# Side-chain changes in an antibody Fv directed at methylmalonyl-CoA epimerase

The binder covers a largely acidic surface of bacterial methylmalonyl-CoA epimerase, where loops rich in aspartate, glutamate and serine adjoin strands and a helix. Hydrophobic and basic side chains lie among the acids. All structures and binding effects described here are computed predictions, not measurements.

Target sequence: MFNKFHHIGVAVKDMDAAIALYESMGAKLLARETSADGATDLAMLDLGGDLIEPISPISEDSPLAKFIEERGEGLHHVAFDVKNIDGVLADMKAQGFELIDEKSRPGFGGHLIAFIKPKSTMGTLWELVEDV

Starting Fv: VH: QVQLVQSGAEVKKPGSSVKVSCKASGGTVSSYKISWVRQAPGQGLEYLGWIVFRNGKAKYNEKFKGRVTITADKSTSTAYMELSSLRSEDTAVYYCARRALSSSKKPTWRLYWGQGTMVTVSS VL: DVVMTQSPLSLPVTLGQPASISCRSSQSYLDDDGYYYLYWFQQRPGQSPRRLIYKASKRDSGVPDRFSGSGSGTDFTLKISRVEAEDVGVYYCMQLLLGVWTFGQGTKLEIK

The two are predicted to dock like this:
């Protein structure tokens, strides 16, 4: 069902500081962008072939804003590489998983993404990613 | 601590353009959004659009698409709203606004407004 | 396009009496956490708008507890339990949807 690990997402208050921290440890910034609604700042860093995605709220309408207000900075989600993401979502729903996203949508870099409710995944927020 | 200071009042003729500035200070500066709103005399609030300061990504109210341009200058921490092809109904107070997470131990999202810029369009 | 409709547009109230303002959205948006990004603003004459209520029902810092917000779906209400002289002004609802702000027409609150 899943092909491989894709990345970890980490919630941060200060994106510039987070990027500088990971770069000081040897990570390389691959890309940085703003979500379509202007609410979330996103970055992708490569450390030895493994990906780290710092995410930071720009405004309170980012889904991330509540996470930071309640839990602070830290690990936010894990992401898995999949093929045929909408097919995987349908299969997971048929197996009894509760979905946040019923269909895939464009995410970072224009790749297709979908989130799974943590209730179905032992409390960890899962993201499915299909590279396009 | 977060402060938005706008440029002064302007009087313009129909068909011309106006460019209102909004200088931001305080708070975390690397990635924030400036929104623009106007209010005609005796009328309600009307949204124009926003810009993300770091990269200049902007989005406009479709009503004003083609007449409004929102830009930012990181070196001066200043956002700009330019409205072209001015008409008498564009007479309004123009506001910039910023949402920011407070720097307290228990941070909350707050909304900060500029003082407003009166733009008068008269023949 | 989202349309926000307020009623009444003019609200004369006797000092010390309750006031209620309705706001209806043509399109509701409920986030994944069950919140509506619905706001109430107060604008006193000659001043910038002041946020009173966010996420439909949460009071902003420094807002007196006589102000309360409620509602769900497309129908929302701002209540003032006892109107004071300082409450004179125009009240706006606003919905935030996909980064776009949509305001109601405003309700002018006046003391009789």
């Amino acid at each position: 069902m899943f092909n491989k690990f894709h990345h970890i997402g980490v919630a941060v208050k200060d994106m510039d500081a987070a990027i500088a921290l990971y770069e000081s440890m040897g990570a390389k910034l691959l890309a940085r962008e703003t979500s379509a609604d202007g609410a979330t700042d996103l970055a992708m860093l490569d450390l030895g072939g493994d990906l780290i995605e710092p995410i930071s709220p720009i405004s309170e309408d980012s889904p991330l804003a509540k996470f930071i207000e309640e839990r602070g900075e830290g690990l936010h989600h894990v992401a898995f590489d999949v093929k045929n993401i909408d097919g995987v979502l349908a299969d997971m729903k048929a197996q009894g998983f509760e979905l946040i996203d019923e269909k895939s949508r464009p995410g970072f870099g224009g790749h297709l993404i979908a989130f799974i409710k943590p209730k179905s995944t032992m409390g960890t927020l899962w993201e499915l990613v299909e590279d396009v | 601590q977060v402060q938005l200071v706008q440029s002064g009042a302007e009087v313009k003729k129909p068909g011309s353009s106006v460019k209102v500035s909004c200088k931001a200070s305080g708070g975390t500066v690397s990635s924030y959004k400036i929104s623009w709103v106007r209010q005609a005399p005796g009328q309600g609030l009307e949204y124009l659009g926003w810009i993300v300061f770091r990269n200049g990504k902007a989005k406009y109210n479709e009503k004003f698409k083609g007449r409004v341009t929102i830009t930012a200058d990181k070196s001066t921490s200043t956002a700009y709203m330019e409205l072209s092809s001015l008409r008498s109904e564009d007479t309004a107070v123009y506001y910039c606004a910023r949402r920011a997470l407070s720097s307290s131990k228990k941070p909350t999202w707050r909304l900060y407004w500029g003082q407003g810029t009166m733009v008068t369009v008269s023949s | 396009d989202v349309v926000m409709t307020q009623s009444p547009l003019s609200l004369p109230v006797t000092l010390g009496q309750p006031a209620s303002i309705s706001c209806r959205s043509s399109q509701s948006y409920l986030d994944d956490d069950g919140y509506y990004y619905l706001y109430w603003f107060q604008q006193r004459p000659g001043q910038s708008p002041r946020r009173l209520i966010y996420k439909a029902s949460k009071r902003d810092s420094g807002v007196p507890d006589r102000f309360s917000g409620s509602g769900s779906g497309t129908d929302f209400t701002l209540k003032i339990s006892r109107v004071e002289a300082e409450d004179v002004g125009v009240y706006y609802c606003m919905q935030l949807l996909l980064g776009v702000w949509t305001f109601g027409q405003g309700t002018k609150l006046e003391i009789k």

Residues are numbered sequentially along each chain. Each mutant is made from, and compared with, the best design so far, called the parent sequence.

## 1. Heavy-chain S30D with light-chain D32E/D33N

Heavy-chain Ser30 in CDR-H1 rests against target Asp16. In CDR-L1, Asp33 meets target Lys66, while Asp32 has no steady partner. Relative to the parent sequence, these changes make the predicted interaction far weaker. No reliable complex emerges. Repulsion between the new Asp30 and target Asp16 is plausible, but the changes cannot be separated.

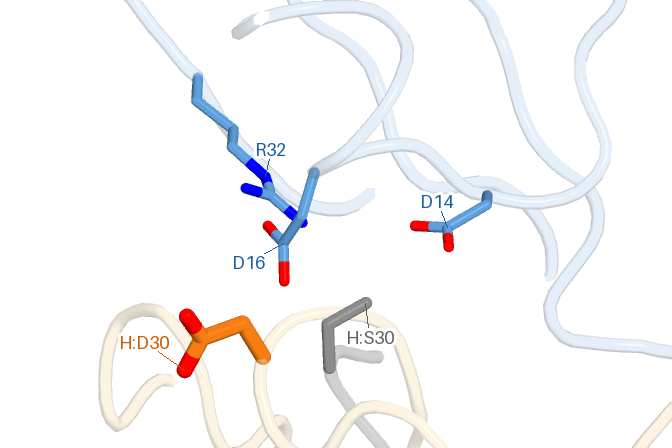
Heavy-chain S30D near target Asp14, Asp16 and Arg32, with the old side chain gray, the new one orange and target residues blue. The close-ups each come from a single predicted structure, whose polar contacts are dashed; the discussion ignores those that don't recur across predictions.

## 2. Heavy-chain R54W

Arg54 in CDR-H2 forms a salt bridge with target Asp41 and lies against the like-charged target Arg32. Tryptophan is predicted to be strongly unfavorable. The Fv cannot be placed with confidence, suggesting that the salt bridge outweighs the nearby repulsion.

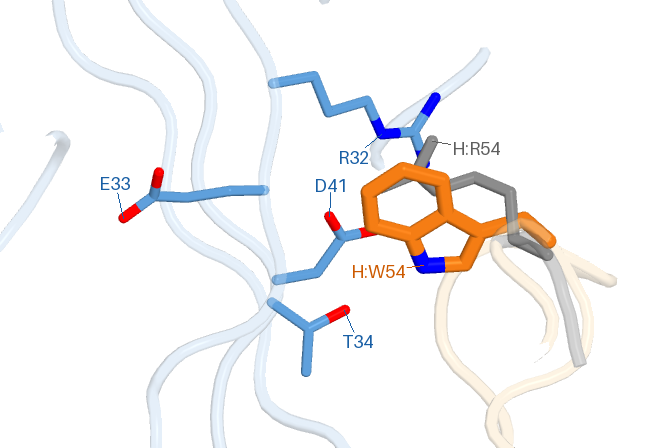
Heavy-chain R54W with target Arg32, Glu33, Thr34 and Asp41.

## 3. Heavy-chain R99E

Arg99 in CDR-H3 makes a salt bridge with target Glu60. In the presence of R99E, modelled binding appears enhanced, and the change is carried forward. Glu99 contacts target Ser59 and hydrogen-bonds to the Glu60 backbone, despite the negative charges of Glu60 and Asp61. Light-chain Asp33 gains a backbone hydrogen bond to target Lys66 and light-chain Tyr54 reaches Glu60, while heavy-chain Lys33 loses its bond to target Asp37. A better local fit may outweigh the charge penalty.

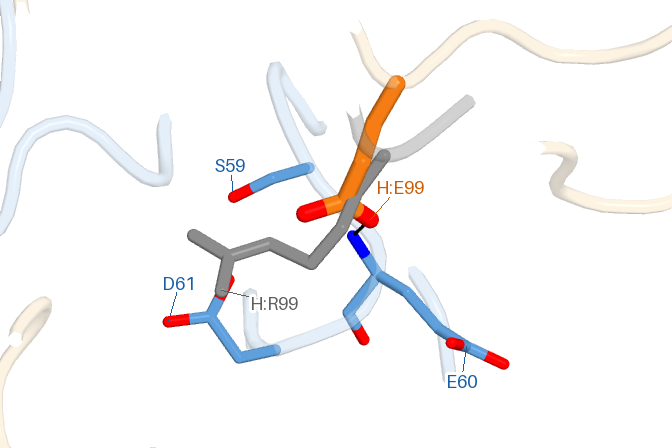
Heavy-chain R99E with target Ser59, Glu60 and Asp61.

## 4. Heavy-chain Y32W

Tyr32 in CDR-H1 only grazes target Ile58. The mutant shows a large loss of predicted affinity. Trp32 finds no steady partner, so the contacts do not explain a loss this size. The larger ring may disturb its own loop.

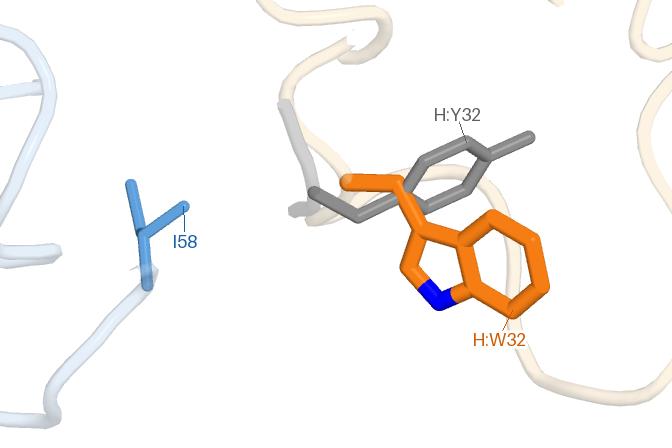
Heavy-chain Y32W with target Ile58.

## 5. Heavy-chain K33Y/E99V

Lys33 in CDR-H1 lightly touches target Asp37 to Ala39, Ile58 and Ser59, and heavy-chain Glu99 bonds to the target Glu60 backbone. With K33Y/E99V installed, the Fv is expected to be a far inferior binder. Its placement is uncertain. Valine cannot make a side-chain hydrogen bond and tyrosine may crowd the target loops, so either could be responsible.

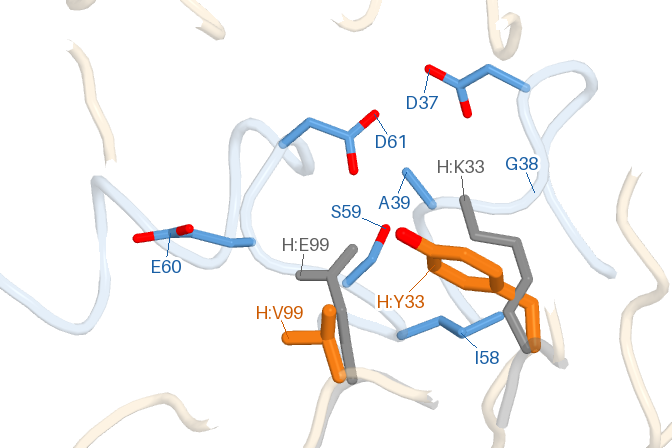
Heavy-chain K33Y/E99V laid onto the parent pose, with target Asp37 to Ala39 and Ile58 to Asp61.

## 6. Heavy-chain S31H

Ser31 in CDR-H1 hydrogen-bonds to target Asp41. S31H is a large predicted regression from the parent sequence. No dependable binding mode is found. The imidazole is probably too bulky to stand in for a small hydroxyl here.

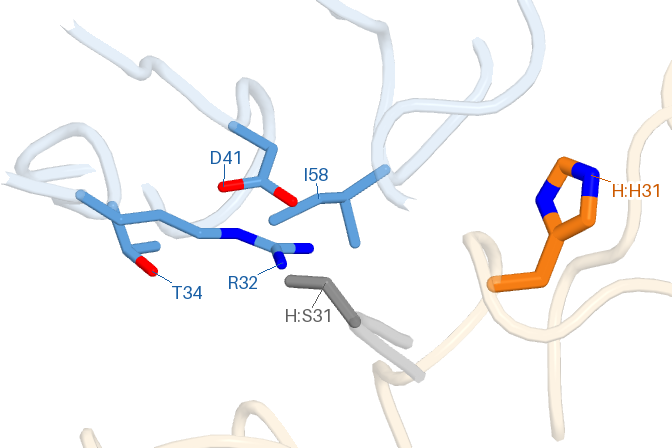
Heavy-chain S31H laid onto the parent pose, with target Arg32, Thr34, Asp41 and Ile58.

## 7. Heavy-chain R54L/T108S/W109Y

Arg54 pairs with target Asp41. In CDR-H3, Thr108 has no steady contact, while Trp109 covers target Pro57 to Glu60 and Ala65. Relative to the parent sequence, the computed interaction is much weaker. The complex is poorly defined. Loss of the salt bridge is a likely contributor, as in mutant 2, although it is not isolated here.

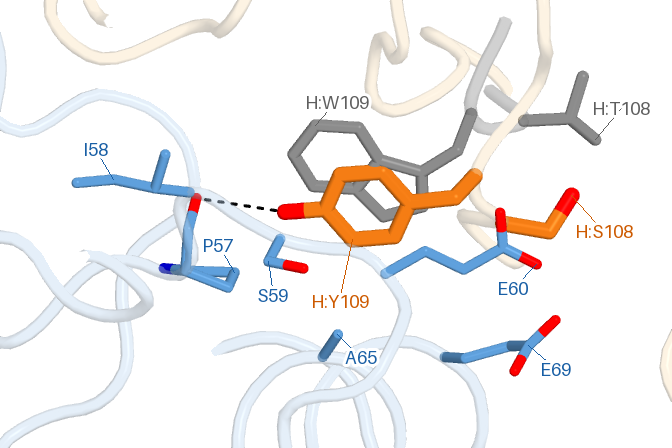
Heavy-chain T108S/W109Y with target Pro57 to Glu60, Ala65 and Glu69.

## 8. Heavy-chain W50L

Trp50 in CDR-H2 lies against target Asp37 and Gly38. Leucine is computed to be highly unfavorable, and no trustworthy pose results. Glycine leaves the loop backbone accessible, and a broad, flat ring probably covers it better than a branched side chain can.

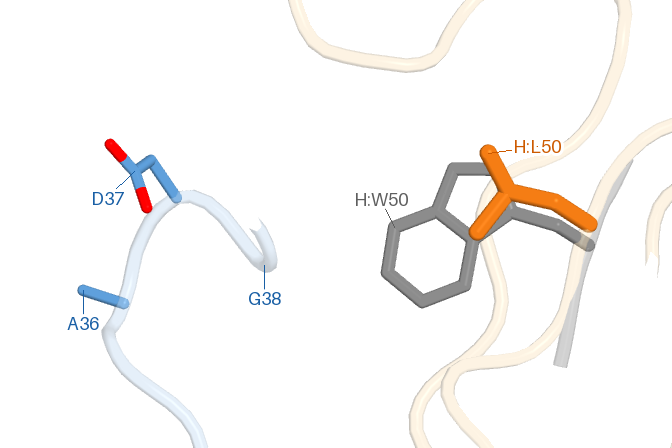
Heavy-chain W50L with target Ala36, Asp37 and Gly38.

## 9. Heavy-chain S30G/W50Y/R54K

In the parent, Ser30 hydrogen-bonds to target Asp16, Trp50 covers target Asp37 and Gly38, and Arg54 bridges to target Asp41. With these changes present, predicted binding appears greatly diminished. The Fv has no well-defined position. Keeping a ring and a positive charge may be insufficient when their shapes differ, though glycine could also loosen CDR-H1.

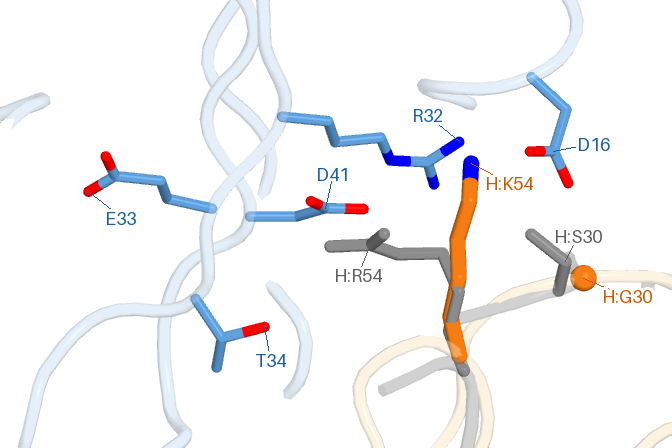
Heavy-chain S30G/R54K laid onto the parent pose, with target Asp16, Arg32 to Thr34 and Asp41.

## 10. Heavy-chain N55D/K106H/W109F

Asn55 in CDR-H2 hydrogen-bonds to target Thr34. In CDR-H3, Lys106 has no steady partner and Trp109 covers target Pro57 to Glu60 and Ala65. The mutant gains predicted affinity and becomes the parent sequence. Asp55 and Phe109 preserve the earlier contacts, and His106 adds a hydrogen bond to the target Glu69 backbone. Heavy-chain Leu101 and Pro107 settle against target Lys13, although hydrogen bonds to target Ser35 and Lys66 are lost elsewhere. CDR-H3 may sit better, but no single change can be credited.

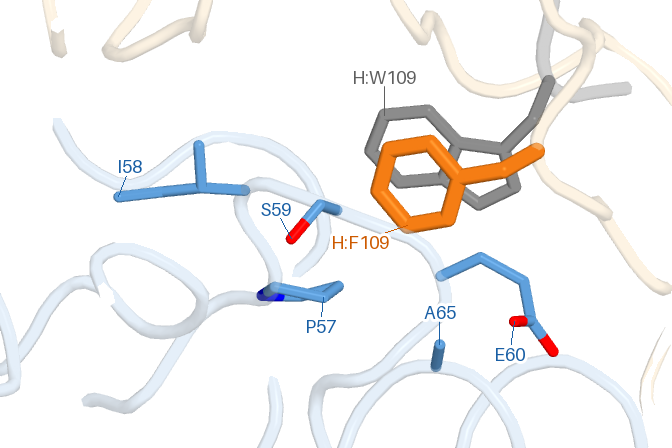
Heavy-chain W109F with target Pro57 to Glu60 and Ala65.

## 11. Heavy-chain K33S

Lys33 now contacts target Gly38 and Ile58 and hydrogen-bonds to target Ser59. With serine installed, the Fv is predicted to be a much poorer binder. No convincing complex forms. Serine is presumably too short to span the two target loops.

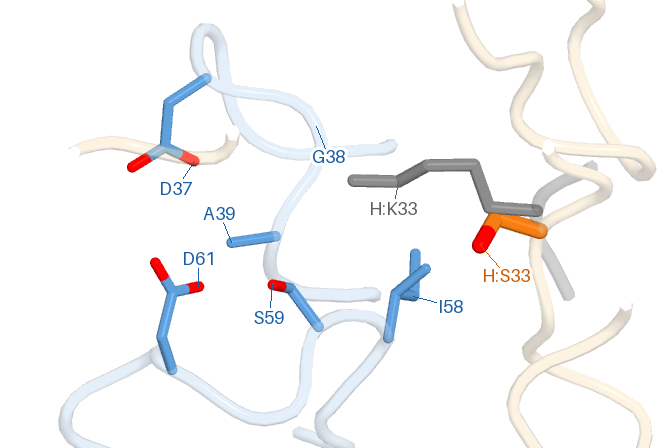
Heavy-chain K33S with target Asp37 to Ala39, Ile58, Ser59 and Asp61.

## 12. Heavy-chain S30Q/F109V with light-chain D31Y

Heavy-chain Ser30 grazes target Asp16, heavy-chain Phe109 covers the patch around target Ile58, and light-chain Asp31 has no steady contact. The mutant is a large computed step back from the parent sequence. Val109 retains target Ser59 and Glu60 but misses Pro57, Ile58 and Ala65, and neither Gln30 nor Tyr31 engages the target. Light-chain Tyr35 and Tyr39 lose hydrogen bonds to target Glu70 and Glu60, respectively. Reduced hydrophobic coverage is a likely cause, though the other changes may contribute.

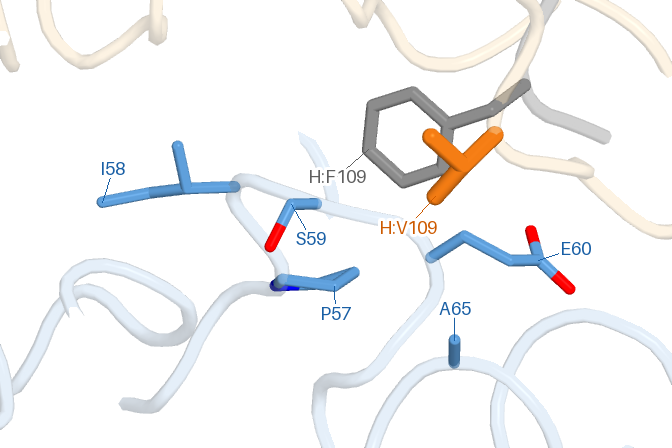
Heavy-chain F109V with target Pro57 to Glu60 and Ala65.

## 13. Heavy-chain S30Y

Ser30 makes only marginal contact with target Asp16. Relative to the parent sequence, tyrosine makes the predicted interaction weaker. Tyr30 has no steady partner. Elsewhere, light-chain Arg51 gains a salt bridge to target Glu60, but light-chain hydrogen bonds to target Glu69 and Glu70 disappear. Bulk at this edge may shift the whole Fv.

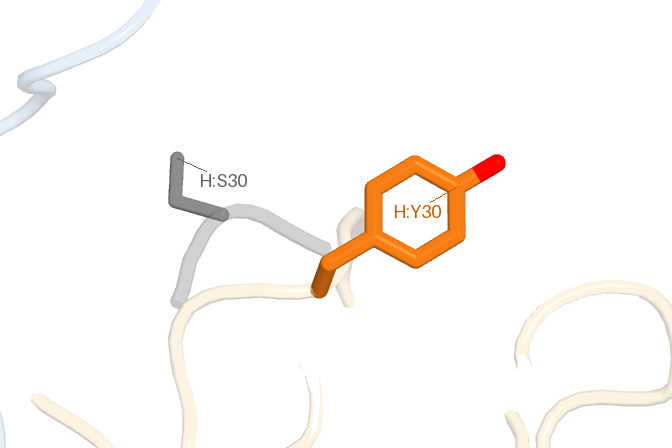
Heavy-chain S30Y with the parent laid onto the new pose and no target residue near enough to draw.

## 14. Heavy-chain S104G with light-chain L30V

Ser104 in CDR-H3 brushes target Lys13, and Leu30 in CDR-L1 has no steady target contact. The pair is predicted to be favorable, and both changes are kept. The Gly104 backbone hydrogen-bonds to target Lys13 and heavy-chain Lys57 gains contact with target Ser35, while light-chain Val30 remains unengaged. Glycine may let the loop turn toward the lysine, although an indirect effect of L30V cannot be excluded.

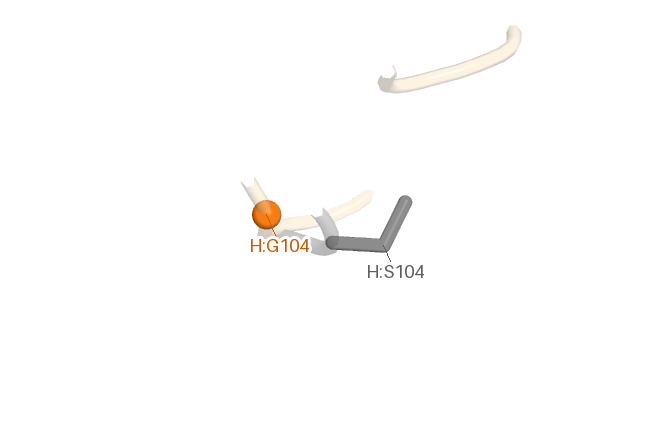
Heavy-chain S104G, with no target residue near enough to draw.

## 15. Heavy-chain T108R

Thr108 now rests against target Glu69. In the presence of T108R, modelled binding appears essentially unaffected, and the parent sequence is retained. Arg108 touches the same glutamate without forming a salt bridge, which may be why the added charge brings no benefit.

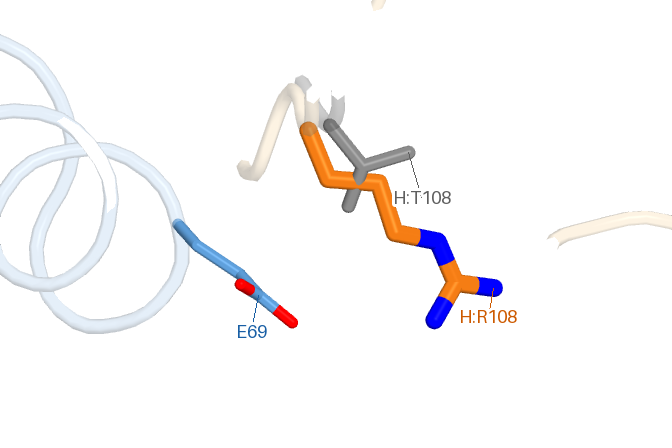
Heavy-chain T108R with target Glu69.

## 16. Heavy-chain H106R with light-chain D31E/Y35Q

Heavy-chain His106 hydrogen-bonds to the backbone of target Glu69 and Glu70. Light-chain Asp31 now forms a salt bridge with target Lys66, which light-chain Tyr35 also touches. Predicted affinity is about level with the parent sequence, which stays in place. Arg106 keeps the bond to target Glu70 and Gln35 still meets Lys66, but Glu31 loses the salt bridge. A bridge gained between light-chain Arg51 and target Glu60 may compensate.

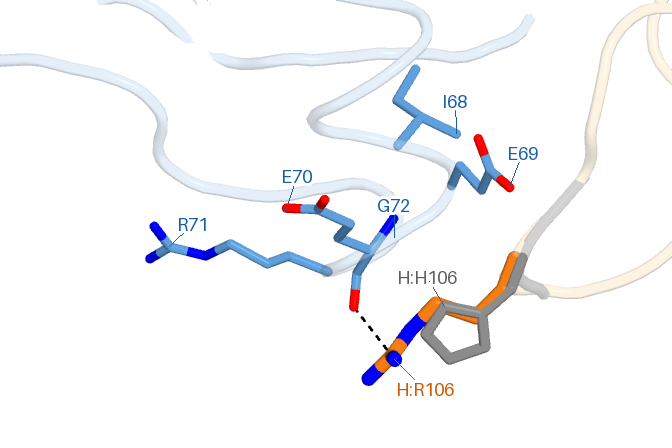
Heavy-chain H106R with target Ile68 to Gly72.

## Final design and target preferences

The best design is mutant 14, which carries heavy-chain N55D/R99E/S104G/K106H/W109F and light-chain L30V. Its interface is modelled with confidence, and its predicted binding is far better than that of the starting Fv.

Final Fv: VH: QVQLVQSGAEVKKPGSSVKVSCKASGGTVSSYKISWVRQAPGQGLEYLGWIVFRDGKAKYNEKFKGRVTITADKSTSTAYMELSSLRSEDTAVYYCAREALSSGKHPTFRLYWGQGTMVTVSS VL: DVVMTQSPLSLPVTLGQPASISCRSSQSYVDDDGYYYLYWFQQRPGQSPRRLIYKASKRDSGVPDRFSGSGSGTDFTLKISRVEAEDVGVYYCMQLLLGVWTFGQGTKLEIK

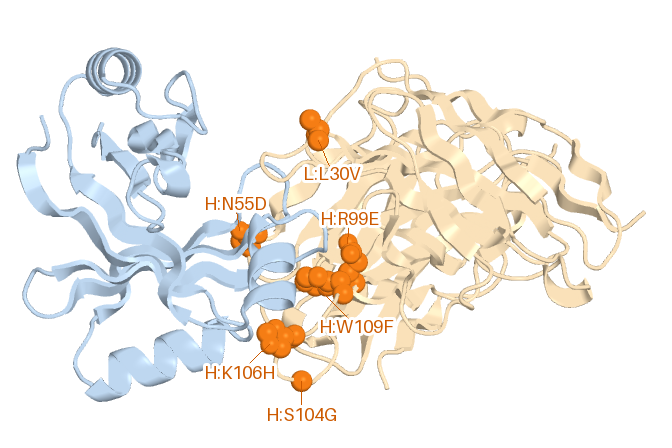
The final complex, with the target pale blue, the binder pale orange and side chains that differ from the start as orange spheres.

The predictions favor a closely fitted heavy-chain core: small, polar Ser31 and cationic Arg54 at target Asp41, the broad ring of Trp50 over target Asp37 and Gly38, and the long Lys33 between target Gly38 and Ser59. At heavy-chain position 109, phenylalanine or tryptophan covers target Pro57, Ile58 and Ala65, which valine cannot reach.

Around this core, they favor hydrogen bonds involving backbone, from heavy-chain Glu99 to target Glu60, Gly104 to target Lys13 and His106 to target Glu69 and Glu70. Of these, only Glu99 is tested alone. The light chain supplies aspartates for target Lys66, and tyrosines and lysines for target Glu60 and Glu69. Heavy-chain positions 106 and 108 appear more tolerant.

The predictions argue against added bulk at heavy-chain positions 30 to 32, smaller residues at 33 or 50, and replacement of Arg54. They also caution against choosing by charge alone: although the surface is acidic, arginine adds nothing at heavy-chain position 108 and fares worse than glutamate at 99.